# Reading a minibinder's interface with RraB

RraB is a protein from Gammaproteobacteria that inhibits ribonuclease E. The site in play combines a helical face, a patch of β-strands and the loops around them.

Target sequence: MNIRTFLLGLIIANSYAYGADMRDILGKKITLDSLNEMFQNIKNETSWNISGPMLWGYFFTHHEPQKLEQAAEVLIKQGYKYVDIYLSDKDDPNEPDIYWLHVEKVEIHSPKTLDKRNDELYIFANKYALDSYDGMDVGPVKQ

Our starting minibinder, 77 residues long: MTELRAVRERFLAQGDDGSARLLDSALADPDTRIRLRREGDLRIYILRIPTDTPLKVELVIFVTDDDVVAELRETVR

Co-folded model of the target and the binder:
Amino acid sequence: MNIRTFLLGLIIANSYAYGADMRDILGKKITLDSLNEMFQNIKNETSWNISGPMLWGYFFTHHEPQKLEQAAEVLIKQGYKYVDIYLSDKDDPNEPDIYWLHVEKVEIHSPKTLDKRNDELYIFANKYALDSYDGMDVGPVKQ
Amino acid sequence: MTELRAVRERFLAQGDDGSARLLDSALADPDTRIRLRREGDLRIYILRIPTDTPLKVELVIFVTDDDVVAELRETVR
Repeated sequence: MNIRTFLLGLIIANSYAYGADMRDILGKKITLDSLNEMFQNIKNETSWNISGPMLWGYFFTHHEPQKLEQAAEVLIKQGYKYVDIYLSDKDDPNEPDIYWLHVEKVEIHSPKTLDKRNDELYIFANKYALDSYDGMDVGPVKQ
Repeated sequence: MTELRAVRERFLAQGDDGSARLLDSALADPDTRIRLRREGDLRIYILRIPTDTPLKVELVIFVTDDDVVAELRETVR
């Protein structure tokens, strides 16, 4: 079984089950429950202080890199640090190019405040007509 | 027990000692970046492993109740 085909099937089925509401319109996929799980795994399986200051990365996608550059300028004014805009790898060279915007910020989050941040970033992506807000990662603050 | 702890044990039970060691190494490294996604019954753990180069290396773990599968992805940033 191709894991990519399996993943696409699960995404389609899950989206269908929720119907059309504000989360569907904004493309929200990251739930509070998944954030609770992430925090518990990090708290118990790393030495990190996940409830303290951490380096949070935030990711957007779009098919035109100039739109991501414009979005980055707005995010910088909101206190985010620009990290990169880069071209996504493709398995099929005939598929359209997809670009990623990576910004980051040192923040203190709980699952609930991160869920609120994610809502703000889903709204941001919609406002600036980006293809998606693709979620976040986390790691310790660098020295 | 957290899911990542259970995932480690499932790798060992499947004879996939390599994936278990990669997970241990990634979780112990202070430069690792961690992301979790959930798609219904599928849980996806993404651990970005630091390198000395611009090469992006991610340990991607797909978890369902019945299966655990690891994939190592390498890209140039």

Nothing here has been made or tested, so every structure and binding effect is a prediction. Each variant is compared with the parent sequence, the best design up to that point. Mutations are always in the binder, and the residues they contact belong to the target.

## The N-terminus and the first strand

Problem: The binder's Thr2, in the opening loop, rests against Asn41, Asn44 and Glu45, hydrogen-bonding to the last. Would Thr2→Ser loosen its grip?

Solution: No, the predicted grip stays about the same, and the parent sequence is kept. Serine loses Asn44 but retains the hydrogen bond, suggesting that threonine's extra methyl matters little.

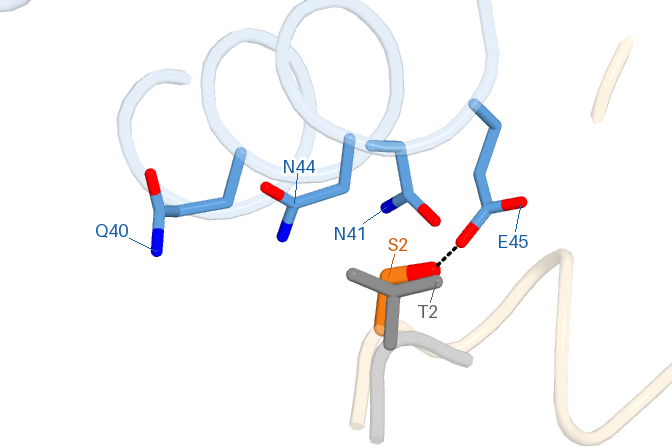
Thr2→Ser beside the target's Asn41, Asn44 and Glu45, with the old side chain gray, the new one orange and target residues blue. Each close-up shows one of several predicted models, with close polar atoms joined by dashes; the text goes by what most predictions agree on, which may be fewer bonds.

Problem: In the binder's first strand, Arg33 salt-bridges to Asp137, hydrogen-bonds to Leu55's backbone and lies against Val138 and Gly139. Leu36 touches Glu37 and Met38. Does Arg33→Val + Leu36→Asn give a stronger or weaker binder?

Solution: Much weaker, by prediction, with no reliable placement on the target. Valine lacks arginine's charge and reach, and asparagine is a polar substitute beside methionine. Either could be responsible.

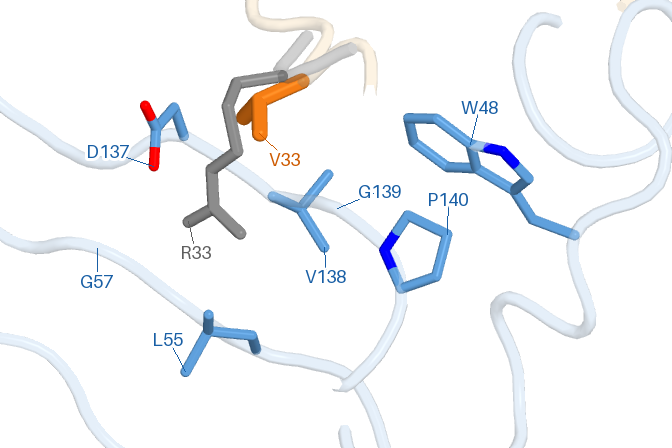
Arg33→Val, overlaid on the parent's pose, near the target's Leu55 and Asp137.

Problem: Arg5, in the binder's first helix, pairs with Glu45, and loop residue Asp31 grazes Lys142. Ile34, in the first strand, nestles against Ile42 and Trp48 and shares a backbone hydrogen bond with Val138. How would Arg5→Lys + Asp31→Ala + Ile34→Val change engagement?

Solution: Modelled engagement weakens sharply. Lys5 only brushes Glu45 and Ala31 has no steady partner, while Val34 keeps isoleucine's contacts. These modest changes do not readily explain so large a drop.

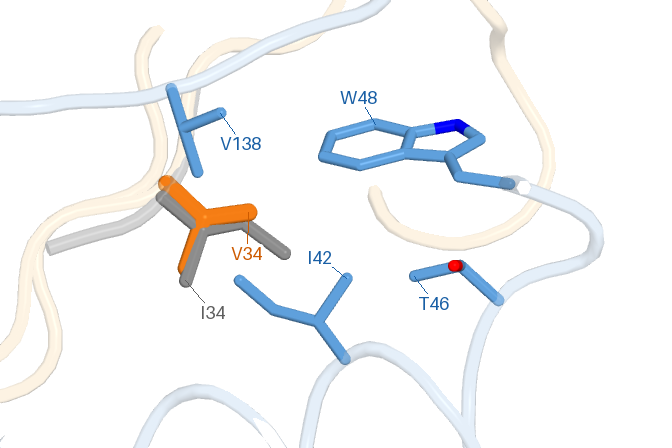
Ile34→Val near the target's Ile42, Trp48 and Val138.

Problem: The binder's loop residue Asp29 skims Trp48, Arg33 pairs with Asp137, and second-strand Leu42 touches Leu10. Would Asp29→Glu + Arg33→Gln + Leu42→Gly lose grip?

Solution: Yes, the predicted grip loosens greatly, leaving no trustworthy pose. Glutamine cannot form a salt bridge, and glycine may destabilize the strand, but their effects cannot be separated.

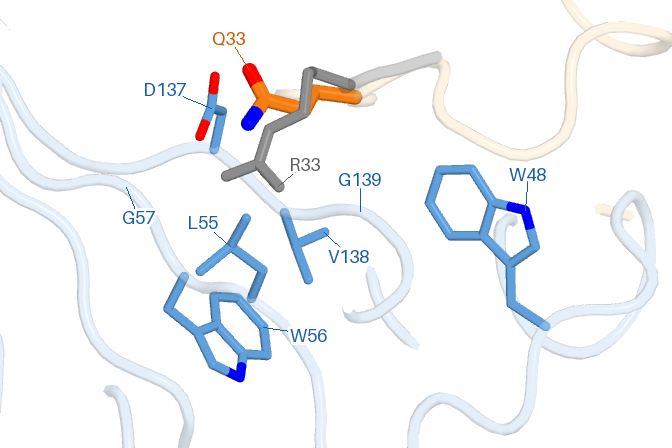
Arg33→Gln, superimposed on the parent's pose, beside the target's Leu55, Asp137 and Val138.

## The helical face and its surroundings

Problem: The binder's Leu4 (first helix) and Tyr45 (second strand) both lean on Asn41, with Leu4 adding a backbone hydrogen bond. Glu71, in the fourth strand, has no regular partner. Is Leu4→Met + Tyr45→His + Glu71→Asn stronger or weaker?

Solution: Far weaker, as computed. Met4 reaches Asn41 and Glu45 but lacks the hydrogen bond, His45 hardly meets Asn41, and Asn71 remains unengaged. The binder's Leu36 also leaves Glu37. A poorer fit along the target's helix is a plausible cause.

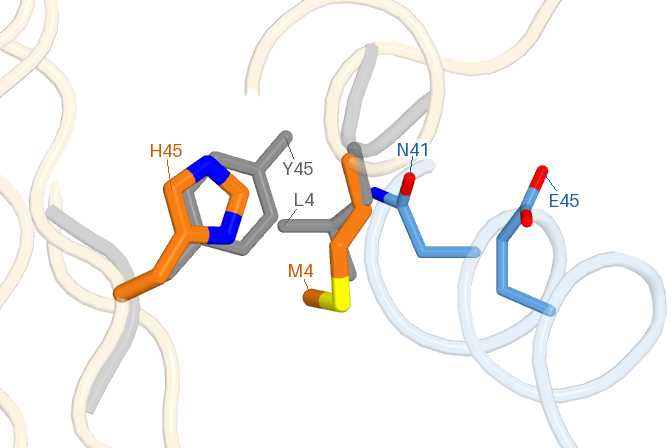
Leu4→Met + Tyr45→His beside the target's Asn41 and Glu45.

Problem: Phe11, in the binder's first helix, makes no lasting contact with the target. How would Phe11→Leu change engagement?

Solution: Predicted engagement is essentially unchanged, so the parent sequence stays. Leucine also sits clear of the target and presumably fills the same hydrophobic role.

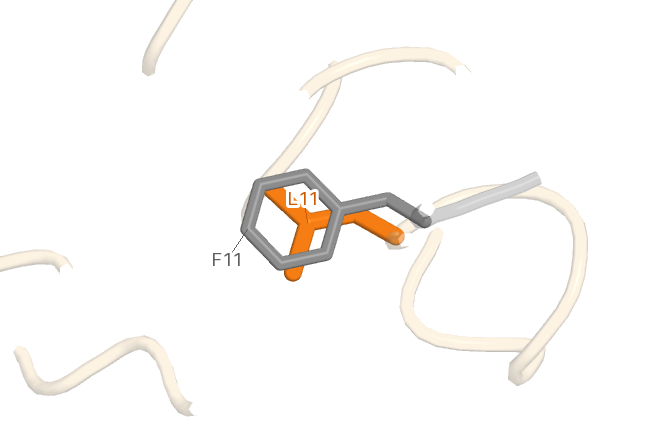
Phe11→Leu, with no target residue close enough to draw.

Problem: The binder's Leu42 and third-strand Phe62 touch Leu10 and Leu7, respectively, near the target's N-terminus. Would Leu42→Val + Phe62→Tyr loosen the grip?

Solution: Yes, the modelled grip loosens. Both contacts disappear, as does the salt bridge from the binder's Arg38 to Glu37. A shorter side chain and an added hydroxyl may suit these greasy partners less well.

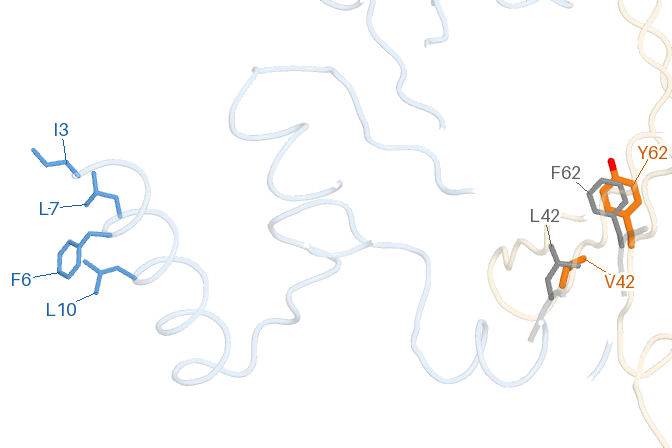
Leu42→Val + Phe62→Tyr near the target's Ile3, Phe6, Leu7 and Leu10.

Problem: In the binder's first helix, Glu3 hydrogen-bonds to Asn41 through its backbone, and Arg5 salt-bridges to Glu45. Is Glu3→Thr + Arg5→Ala stronger or weaker?

Solution: It is predicted to be stronger and becomes the parent sequence. Thr3 keeps the backbone bond and adds a hydrogen bond to Glu37. Ala5 scarcely reaches Glu45, but the binder's Arg8 takes over that salt bridge. Its Arg35 gains Phe59 and Trp100, while its Leu36 and Arg38 let go of Glu37. Removing a negative charge near an acidic helix may help, though neither mutation is tried alone.

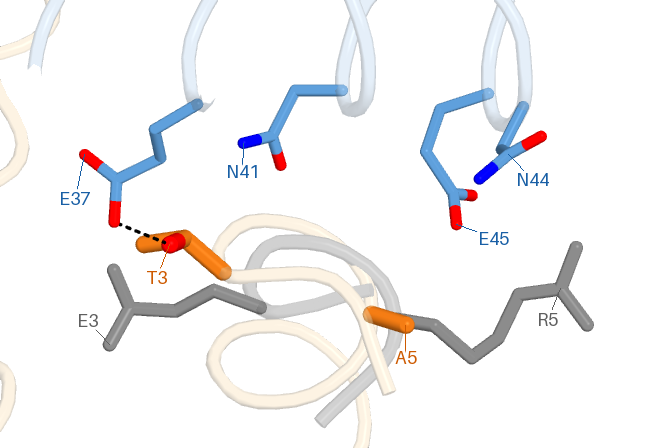
Glu3→Thr + Arg5→Ala beside the target's Glu37, Asn41 and Glu45.

Problem: The binder's Thr2 touches Asn41 and Asn44 and hydrogen-bonds to Glu45, which Ala5 grazes. Fourth-strand Ala70 has no steady partner. How would Thr2→Asp + Ala5→Asp + Ala70→Gly change engagement?

Solution: Computed engagement falls steeply, and no dependable pose emerges. Two new carboxylates near the target's Glu45 probably repel it, and glycine may also loosen the binder's sheet.

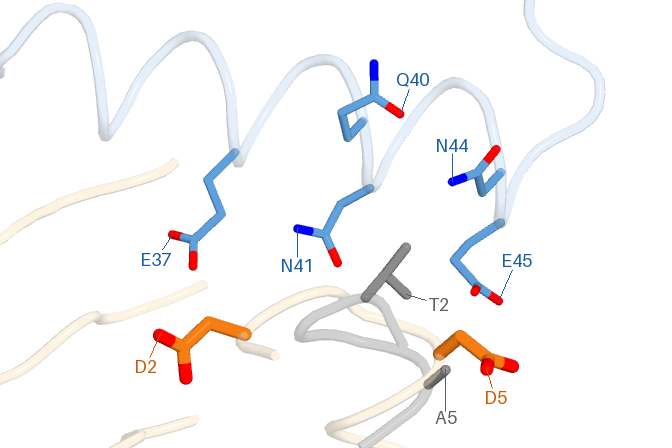
Thr2→Asp + Ala5→Asp, placed on the parent's pose, near the target's Asn41, Asn44 and Glu45.

## The binder's sheet and the target's loops

Problem: Arg38, in the binder's first strand, now lies against Lys29 and hydrogen-bonds to Thr31 and Ser34. Would Arg38→Gln lose grip?

Solution: No, the predicted grip tightens, and this variant becomes the parent sequence. Gln38 touches Lys29 and Ile30 and hydrogen-bonds to Ser34 and Thr31's backbone. A neutral amide probably suits this spot because it bonds without setting a positive charge beside lysine.

Elsewhere, the binder's Leu36 gains a backbone bond with Met136, its Glu39 meets Lys29, and its Thr3 switches a hydrogen bond from Glu37 to Asn41. Its Arg35 gives up its bonds to Asp134.

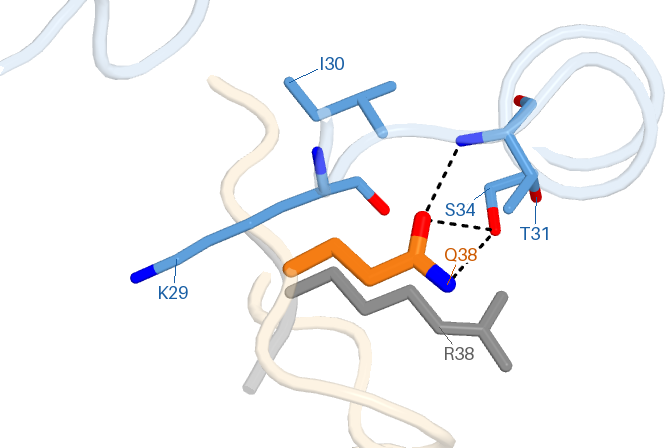
Arg38→Gln among the target's Lys29, Ile30, Thr31 and Ser34.

Problem: The binder's Ile34 rests on Trp48 and pairs with Val138's backbone, while Gln38 bonds to Thr31 and Ser34. Is Ile34→His + Gln38→Ile stronger or weaker?

Solution: Much weaker, the prediction says. His34 keeps those contacts and adds Met38 and Ile42, but Ile38 merely touches Ser34. The binder's N-terminus shifts toward Glu37, pulling its Thr2 off Asn41, Asn44 and Glu45, while its Leu27 picks up Glu45. Lost hydrogen bonds and a polar ring in a hydrophobic patch may both contribute.

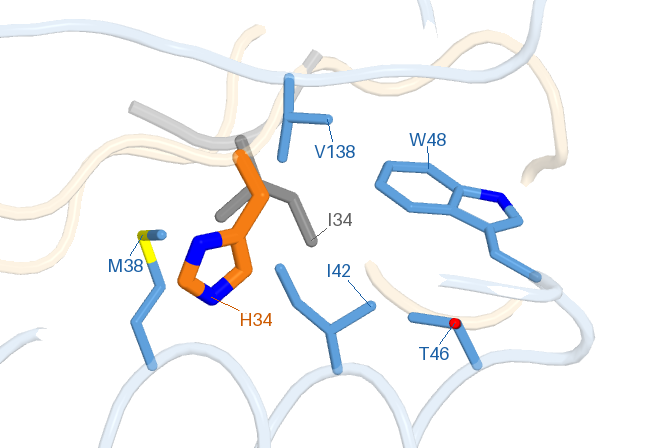
Ile34→His near the target's Met38, Ile42, Trp48 and Val138.

Problem: Leu27, in the binder's second helix, touches Thr46, and Arg33 pairs with Asp137. The binder's Tyr45 now lies against and hydrogen-bonds to Glu37 and Met38. How would Leu27→Asn + Arg33→Leu + Tyr45→Glu change engagement?

Solution: Predicted engagement drops heavily, with no convincing pose. Likely causes include losing arginine's salt bridge and placing a glutamate against the target's Glu37.

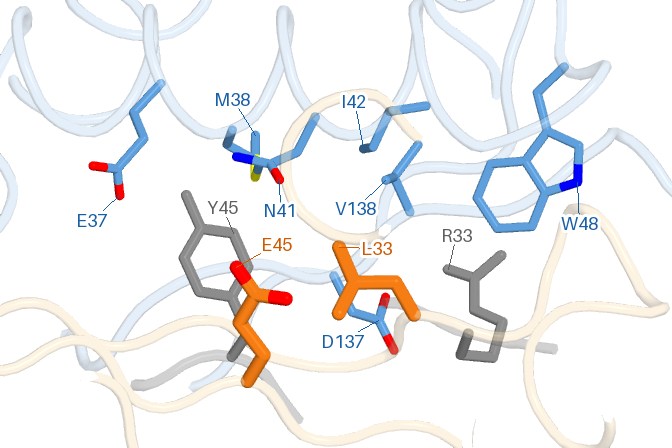
Arg33→Leu + Tyr45→Glu, overlaid on the parent's pose, near the target's Glu37, Met38 and Asp137.

Problem: The binder's Arg48 (second strand) and Val60 (third strand) have no steady target partners, and nearby Val63 just brushes Glu37. Would Arg48→Leu + Val60→Ile + Val63→Ala loosen the grip?

Solution: No, the modelled grip tightens, and all three mutations enter the parent sequence. None of the new residues consistently touches the target, so contacts do not explain the gain. Better packing within the binder is one possibility.

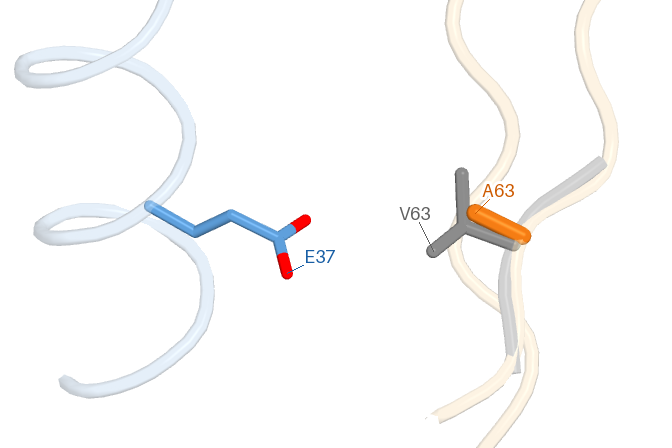
Val63→Ala near the target's Glu37.

## Along the strand pairing

Problem: The binder's loop residue Thr32 skims Trp48 and Val138 through Pro140. Arg33 holds Leu55 and Asp137, and Gln38 bonds to Thr31 and Ser34. Is Thr32→Ser + Arg33→Ala + Gln38→Gly stronger or weaker?

Solution: It is expected to be far weaker and finds no reliable pose. Trimming the polar side chains from both ends of the strand probably leaves too little to hold it in place.

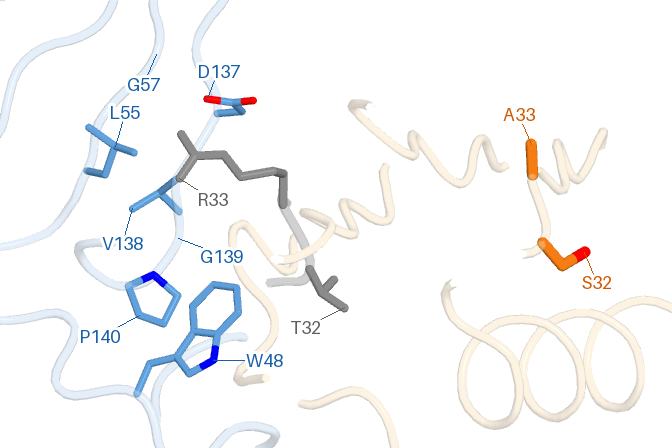
Thr32→Ser + Arg33→Ala, superimposed on the parent's pose, near the target's Trp48, Leu55 and Asp137.

Problem: The binder's Leu27 rests on Thr46, and Ile34 sits against Trp48 while bonding to Val138's backbone. How would Leu27→His + Ile34→Asn change engagement?

Solution: Computed engagement weakens greatly, and the placement becomes uncertain. Both mutations replace hydrophobic side chains with polar ones, which probably fit poorly around the target's Trp48.

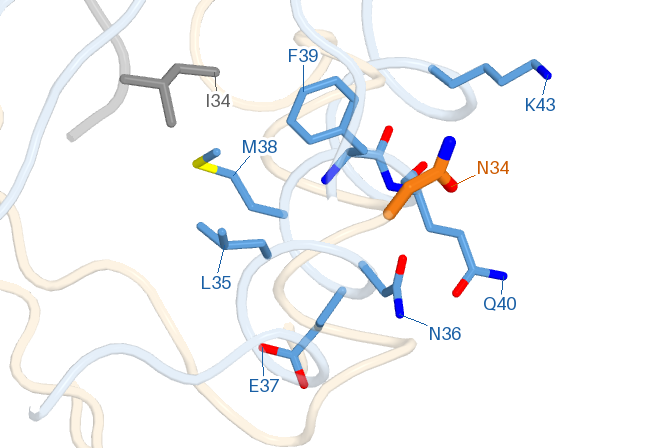
Ile34→Asn, placed on the parent's pose, with the target's Leu35, Glu37, Met38 and Phe39.

Problem: The binder's Ala5 grazes Glu45, while Arg33 bonds to Leu55 and Asp137 and lies along Val138 and Gly139. Would Ala5→Arg + Arg33→Ile lose grip?

Solution: Yes, the predicted grip loosens, although a pose survives. Arg5 regains the Glu45 salt bridge, but the binder's Arg8 loses it. Ile33 only rests against Asp137. With one bridge merely traded, the bonds lost at position 33 look the likelier cause.

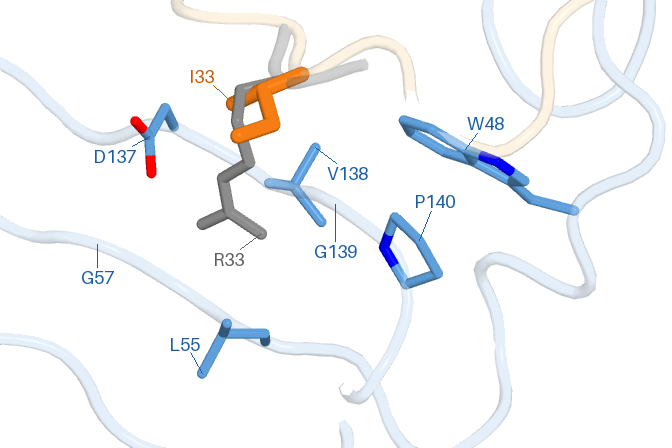
Arg33→Ile near the target's Leu55, Asp137, Val138 and Gly139.

## What RraB wants from a binder

The best design carries Glu3→Thr + Arg5→Ala + Arg38→Gln + Arg48→Leu + Val60→Ile + Val63→Ala. It is predicted to bind far better than the start, with a confidently modelled interface.

Final sequence: MTTLAAVRERFLAQGDDGSARLLDSALADPDTRIRLRQEGDLRIYILLIPTDTPLKVELIIFATDDDVVAELRETVR

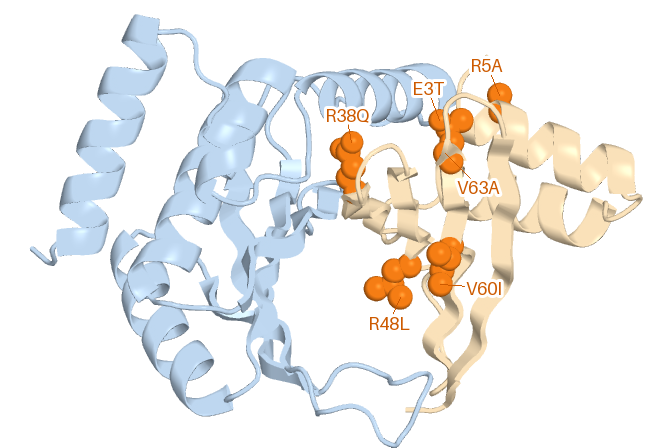
The whole final complex, with the target pale blue, the binder pale orange and side chains changed from the start as orange spheres.

The predictions favor a binder strand whose residues 34 and 36 pair with the target's backbone at Val138 and Met136. They favor arginine at binder position 33, reaching Asp137 and Leu55, and isoleucine at 34, against Trp48. Every variant replacing either fares worse, though always with other mutations present. The binder's Arg35 lies on Phe59 and Trp100, and its Arg37 pairs with Asp134. At binder position 38, neutral, hydrogen-bonding glutamine is preferred to arginine, the one gain traced to a single mutation.

Along the target's helix, the models favor a small hydroxyl side chain at binder position 2, backbone bonds from positions 3 and 4 to Asn41, an arginine at 8 for Glu45, and tyrosine at 45 against Glu37 and Met38. With the caution that combined mutations demand, they argue against acidic residues facing Glu37 or Glu45, polar replacements for the binder's Leu27, Ile34 or Leu36, and new glycines in its strands.